The target was a DUF3885 domain-containing protein from Bacillota. Its site combined a helical face, bearing aromatic and charged side chains, with neighbouring loops and the start of another helix. A 94-residue minibinder was modified against this site, with each substitution made on the running best and compared with it. All structures and changes in binding described here were predicted by computation, and none was measured.

Target sequence: MLLEKVSQTLNRIGNERLQLPIFYESPIALRFETGDPSLDIFLDKTHLNPKYLRSAFWRVSFLYEKIAPFDTLLWVLYRTPDLETDVTAIIDRFCTLTHLPSPAEVYQQEVATSDEEPMTRIFLLWDMRQTPPLIAPLLKGILSADFKGFRELSSAVFFFDTERHLLFHPYDDRGADVVAAQTETIRFLYQDCKNWLLSYDFERMKAIFEA

Starting binder sequence: MSKLKRLIIAALNSDDDDAWEAFEDEYERRVRGGGDDDDDFLRDFMNRAGDDLRKQIRKDPDNKRLRKKFARILLNYVLFVEGDSDDDYEEYRR

Predicted starting complex, target first:
């Protein structure tokens, strides 16, 4: 089952609960700056700079293809019980916009806090081995960070390779995280894409990958 | 669907060297054309990743995985820049 392989991968990574941000919640992690800091995000007060968006898309696509292949796509929806939300309609809209088939597996998990109503995580999984999807519409949705079709719920997209025990989390136009169970699995990204490592976190990553 | 898009998808869906050559010829034609917005994005792709992958392919020209990797990366970029339609995804899944 896809969920079992994902859970085993997360256990090996050291983030069994899939806590965000995976960069800080996982011992072996890289954080990339996909938004090019040398480019203005806006041309003026109201118009996005298309060169910024093209650059962000290129960087995240390049990372995706450099890490590929992935075997599992995971989409996580976060829901509170007080929000009357048609989850089926949201899933259908996501699949339409991303050109994905129906998810192969769907699971629901309640997460309770002591003083708050429980939050539900809905895990939607796709098998990527047989027909890898074109990722452009997924990445367009992620880069549009304010989630035009998904604003009713918070969500996150993860790409897994459960054989190498790694995952890739492009979280918005500004950045993407990669985590793995072993340093050697993703050391090539540290070496080959060093110019894109988030400078704020560089010393943390250097301590792991140049030890 | 642009000619480049159609040829990329054909190259991804086939191991035929003729499909690869047709795609490669159209890619090179678009890059040499220079000066319009569409050709600017192809030149940008080339400067960032295209030349490295093409150098790797020249060193190992029978490596169909590298050829499809190049074509797939370019297709996603073309879909983002030129726009997409349901027909593009139907053709890719075919």
């Amino acid at each position: 089952m896809l969920l079992e392989k994902v859970s085993q991968t997360l256990n090996r990574i050291g983030n069994e609960r899939l806590q965000l941000p995976i960069f800080y919640e996982s011992p072996i992690a890289l954080r990339f700056e996909t938004g090019d800091p040398s480019l203005d995000i806006f041309l003026d007060k109201t118009h996005l700079n298309p060169k910024y968006l093209r650059s962000a898309f290129w960087r995240v696509s390049f990372l995706y293809e450099k890490i590929a292949p992935f075997d599992t796509l995971l989409w996580v929806l976060y829901r509170t019980p007080d929000l009357e939300t048609d989850v089926t309609a949201i899933i259908d809209r996501f699949c339409t916009l991303t050109h994905l088939p129906s998810p192969a597996e769907v699971y629901q998990q309640e997460v309770a806090t002591s003083d708050e109503e429980p939050m539900t995580r809905i895990f939607l999984l796709w098998d990527m081995r047989q027909t890898p999807p074109l990722i452009a519409p997924l990445l367009k949705g992620i880069l549009s960070a304010d989630f035009k079709g998904f604003r009713e719920l918070s969500s996150a997209v993860f790409f897994f390779d459960t054989e190498r025990h790694l995952l890739f989390h492009p979280y918005d136009d500004r950045g993407a995280d990669v985590v793995a169970a072993q340093t050697e699995t993703i050391r090539f990204l540290y070496q080959d894409c060093k110019n894109w490592l988030l400078s704020y976190d560089f010393e943390r990553m250097k301590a792991i990958f140049e030890a | 669907m642009s000619k480049l898009k159609r040829l990329i998808i054909a190259a991804l869906n086939s191991d035929d060297d003729d499909a690869w050559e047709a795609f490669e010829d159209e890619y090179e034609r678009r890059v040499r054309g220079g000066g319009d917005d569409d050709d600017d994005f192809l030149r940008d792709f080339m400067n960032r990743a295209g030349d490295d992958l093409r150098k790797q392919i020249r060193k190992d020209p029978d490596n169909k995985r590298l050829r499809k990797k190049f074509a797939r990366i370019l297709l996603n970029y073309v879909l983002f820049v030129e726009g997409d339609s349901d027909d593009d995804y139907e053709e890719y899944r075919r």

Round 1 introduced Y89S in binder helix 5, where the tyrosine lay against target H99, L134 and P137. The variant came out far behind the starting design in the prediction and was dropped. It could not be placed reliably on the target, probably because serine is too small and polar to cover the surface beneath the ring.

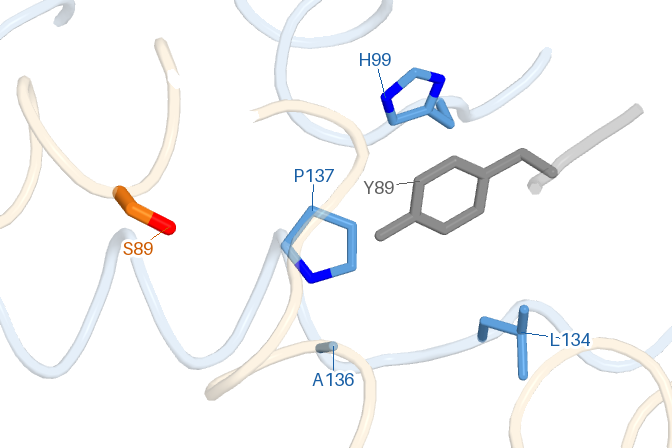
Y89S, overlaid on the earlier design's pose, with the old side chain in gray, the new one in orange and target H99, L134, A136 and P137 in blue. These views use one predicted model apiece and draw its polar contacts as dashes; only those that persist from model to model count as bonds in the text.

Round 2 tested Y77N in helix 4, replacing a tyrosine that rested on target F57 and W58. This was a much poorer predicted binder, so the starting design was kept. No dependable binding mode emerged. A polar amide may be poorly tolerated against these aromatic rings, where it would shed water without finding good hydrogen-bond partners.

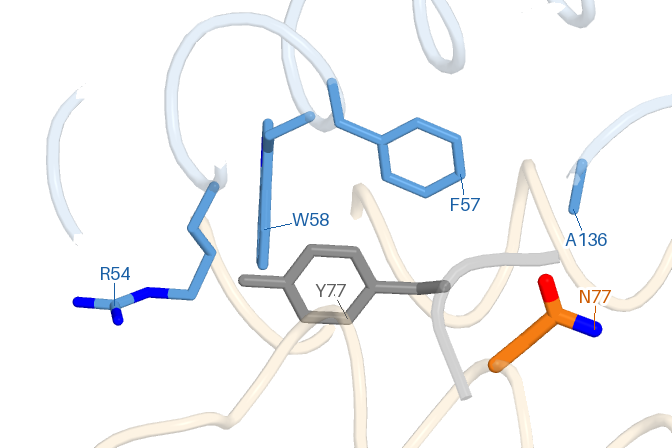
Y77N with target R54, F57, W58 and A136.

In round 3, A49E changed a helix 3 alanine that touched target W58 and F62. The variant underperformed the starting design by a wide margin in silico and was discarded. Its position on the target was uncertain, plausibly reflecting the cost of burying a negative charge in an aromatic patch.

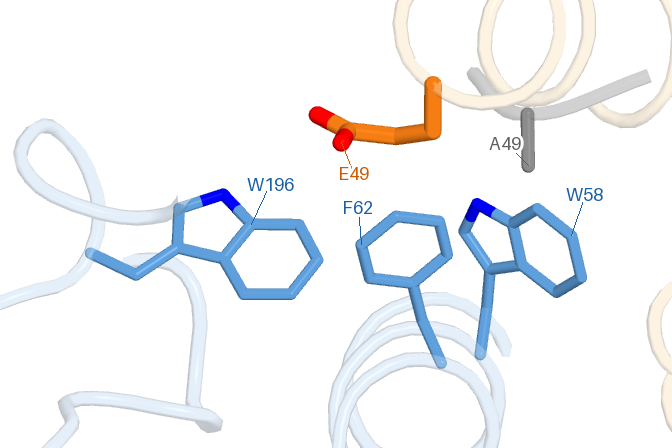
A49E beside target W58, F62 and W196.

Round 4 made A49M at the same alanine, next to target W58 and F62. This design was superior by the score and became the running best. The methionine packed against F62, although steady contact with W58 was absent from this model. Its long, flexible, nonpolar side chain probably filled the space more fully than alanine, without the charge that glutamate had brought.

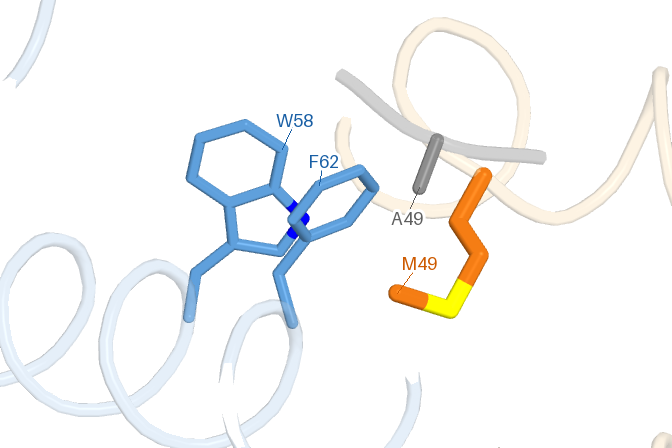
A49M with target W58 and F62.

Round 5 added K69R in helix 4, where the lysine only grazed target E65. The prediction was essentially level with the running best, and lysine was retained. The arginine formed a salt bridge with E65 and a hydrogen bond to its backbone. Such polar contacts may gain little when they must compete with water and immobilize a long side chain.

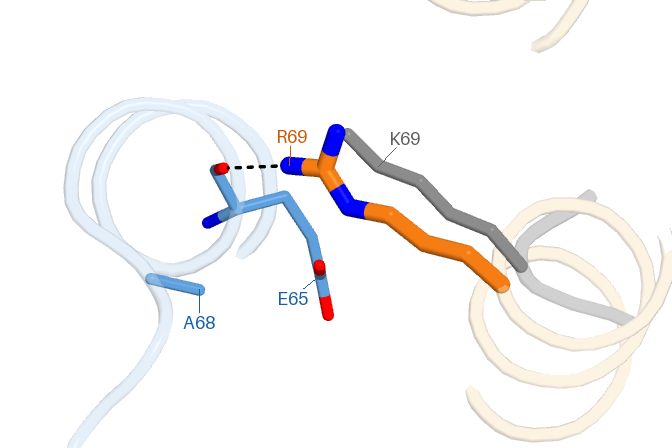
K69R near target E65 and A68.

In round 6, R72S replaced a helix 4 arginine that formed a salt bridge with target E65. The variant was expected to be a far weaker binder and was not kept. No reliable complex was obtained, suggesting that the charge or reach of arginine helped to orient helix 4 in a way that serine could not.

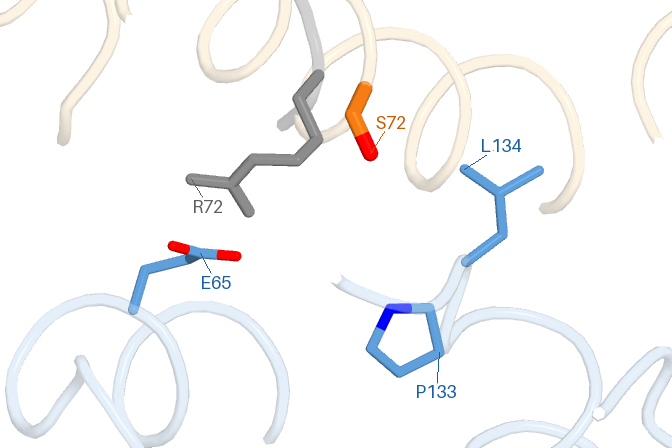
R72S with target E65, P133 and L134.

Round 7 examined R93H in helix 5, where the arginine lay against target H99 and hydrogen-bonded to its backbone. The two designs were comparable by the score, and arginine stayed. Histidine made only glancing contact with H99, while binder F80 gained packing against target R54. The hydrogen bond therefore seemed either to contribute little or to be offset by the new contact.

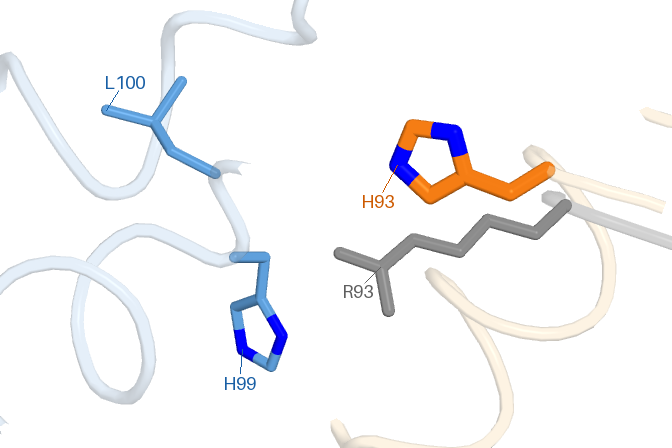
R93H alongside target H99 and L100.

Round 8 brought L79G to helix 4, at a leucine in contact with target A136. It was markedly inferior by the score and was set aside. The model found no convincing placement for the binder. Glycine removes the nonpolar side chain and also tends to destabilize helices, and either effect could have been responsible.

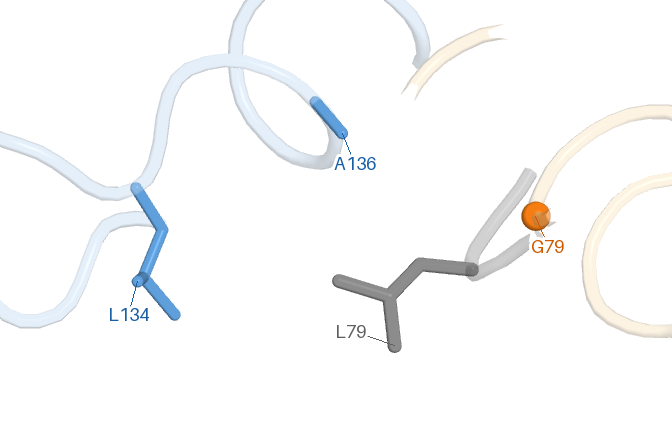
L79G with target L134 and A136.

In round 9, Y89F removed the hydroxyl from the binder tyrosine that covered target H99, L134 and P137. The variant performed about as well as the running best in silico and did not replace it. Phenylalanine preserved these contacts. Elsewhere, binder L79 gained contact with target L134 and binder F80 with target R54, while binder D84 exchanged its salt bridge to target K140 for a hydrogen bond to H99. Taken with Y89S, this suggested that the ring mattered and the hydroxyl was dispensable.

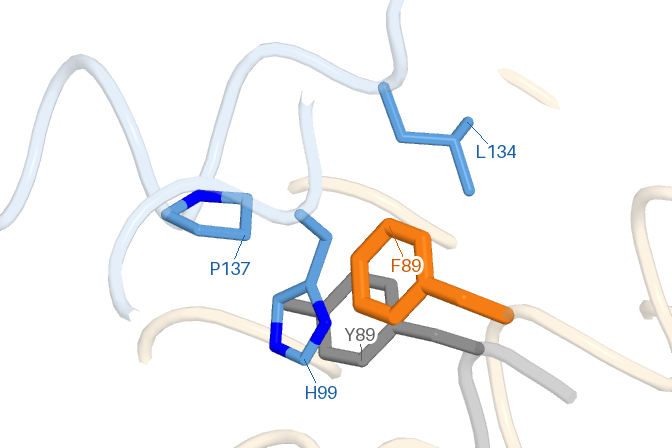
Y89F with target H99, L134 and P137.

Round 10 tested G83H at a binder loop glycine that lightly brushed target K140. The variant fell far behind in the prediction and was dropped. Its docking was unresolved, which so slight a contact does not explain. The loop may need a backbone conformation that favors glycine, or it may lack room for a ring.

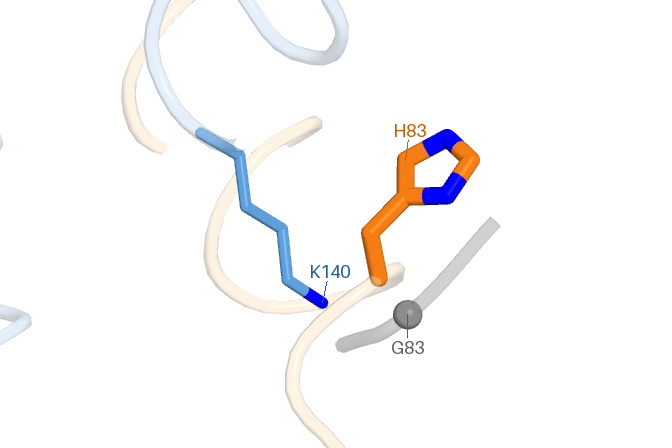
G83H near target K140.

Round 11 placed A19D in helix 2, at a position with no persistent target contact. Predicted binding was about unchanged, and the substitution was not carried forward. The aspartate likewise made no lasting contact, consistent with a position outside the interface. A salt bridge appeared between binder D38 and target R54, without evident net benefit.

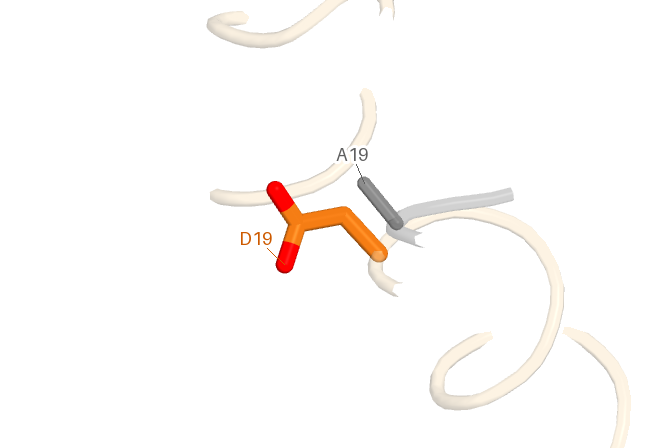
A19D, with no target residue near enough to be drawn.

In round 12, D84E lengthened the binder loop aspartate that paired with target K140. The result was a far poorer predicted binder, and aspartate was retained. No trustworthy pose was found even though the charge was conserved. Because the salt bridge had disappeared without penalty in round 9, the likelier cause was that the shorter side chain suited the geometry of the loop.

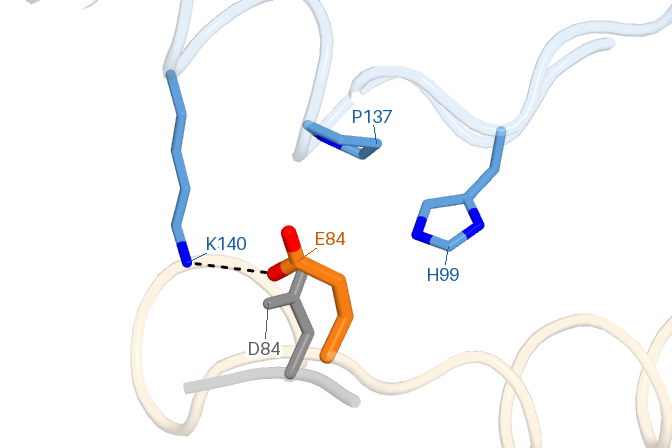
D84E with target H99, P137 and K140.

Round 13 introduced F41Y in helix 3, where the phenylalanine leaned on target R54. It came out roughly even in the prediction, leaving the running best in place. The tyrosine held no steady contact with the target, while binder M49 gained contact with target W58. These shifts may have cancelled, or the contact with R54 may have been minor.

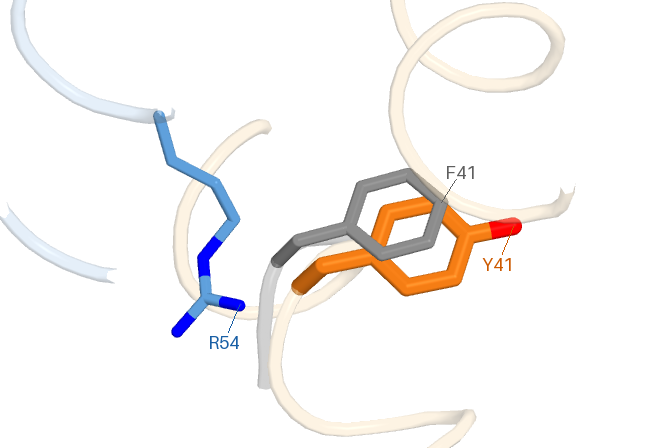
F41Y beside target R54.

Round 14 applied Y77A to the helix 4 tyrosine seated against target F57 and W58. The variant greatly outperformed the running best in silico and took its place. Alanine scarcely reached F57, but helix 3 made new contacts: binder F45 packed against target F57, binder D37 made a backbone hydrogen bond with target R54, and binder D38 formed a salt bridge with the same arginine. The salt bridge from binder D84 to target K140 was lost. Removing the bulky ring probably let helix 3 settle onto the target. Alanine is also nonpolar and favors helices, which could explain why it fared so differently from asparagine.

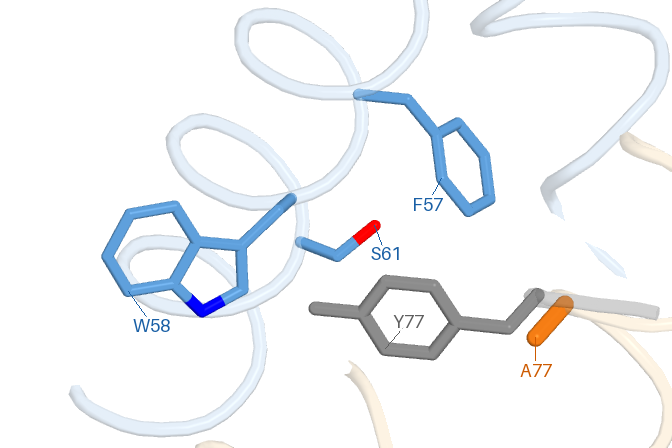
Y77A with target F57, W58 and S61.

In round 15, N76E altered a helix 4 asparagine that hydrogen-bonded to the backbone of target I135 and A136 and also packed against A136. The variant was expected to be a much weaker binder and was rejected. It had no well-defined position on the target. Glutamate is longer, charged and unable to donate a side-chain hydrogen bond, so it probably could not reproduce the close fit of the amide to the backbone.

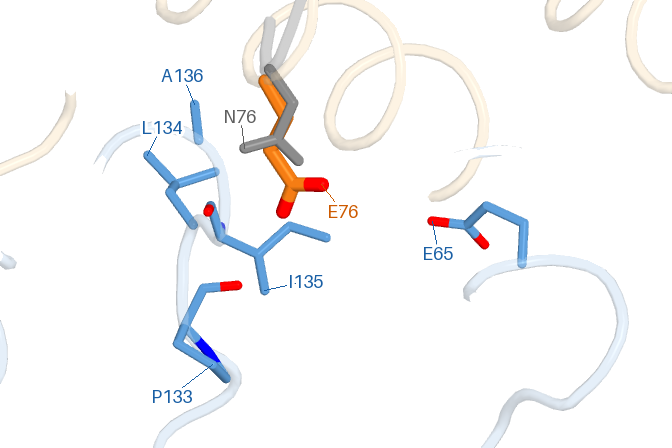
N76E, overlaid on the earlier design's pose, with target E65, P133, L134, I135 and A136.

The best design overall was A49M+Y77A, a far better predicted binder than the starting design, and its interface was modelled with confidence.

Final binder sequence: MSKLKRLIIAALNSDDDDAWEAFEDEYERRVRGGGDDDDDFLRDFMNRMGDDLRKQIRKDPDNKRLRKKFARILLNAVLFVEGDSDDDYEEYRR

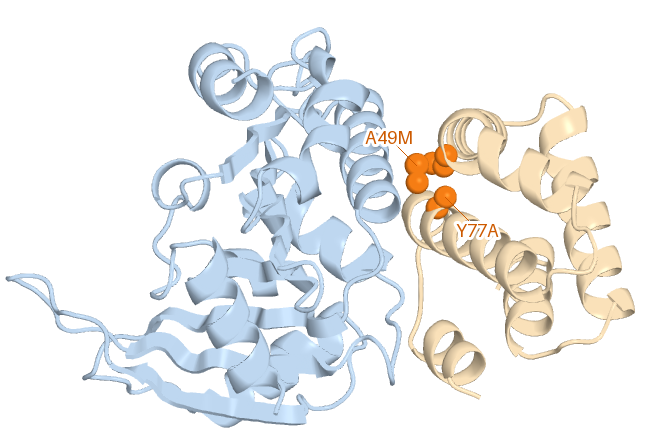
The whole final complex, with the target in pale blue, the binder in pale orange and the side chains changed by A49M+Y77A as orange spheres.

Against this target, the predictions favored nonpolar coverage of the aromatic face formed by F57, W58 and F62. On the binder, this meant methionine at position 49 and a small alanine at 77, which apparently allowed F45 to reach that face and D37 and D38 to engage target R54. Around target L134 to P137, they favored asparagine at binder position 76 for backbone hydrogen bonds, leucine at 79 and an aromatic ring, either tyrosine or phenylalanine, at 89. They also supported keeping binder R72, G83 and D84, although none held a steady target contact in the final model and their role may be partly structural.

The predictions disfavored glutamate at binder positions 49, 76 and 84, asparagine at 77, histidine at 83, and truncation to serine at 72 or 89 or to glycine at 79. Positions 19, 41, 69 and 93 tolerated the substitutions tried but gained nothing from them. Adding a polar contact was not enough to improve predicted binding, and the gains came from adjusting the size of nonpolar side chains facing the target's aromatic patch.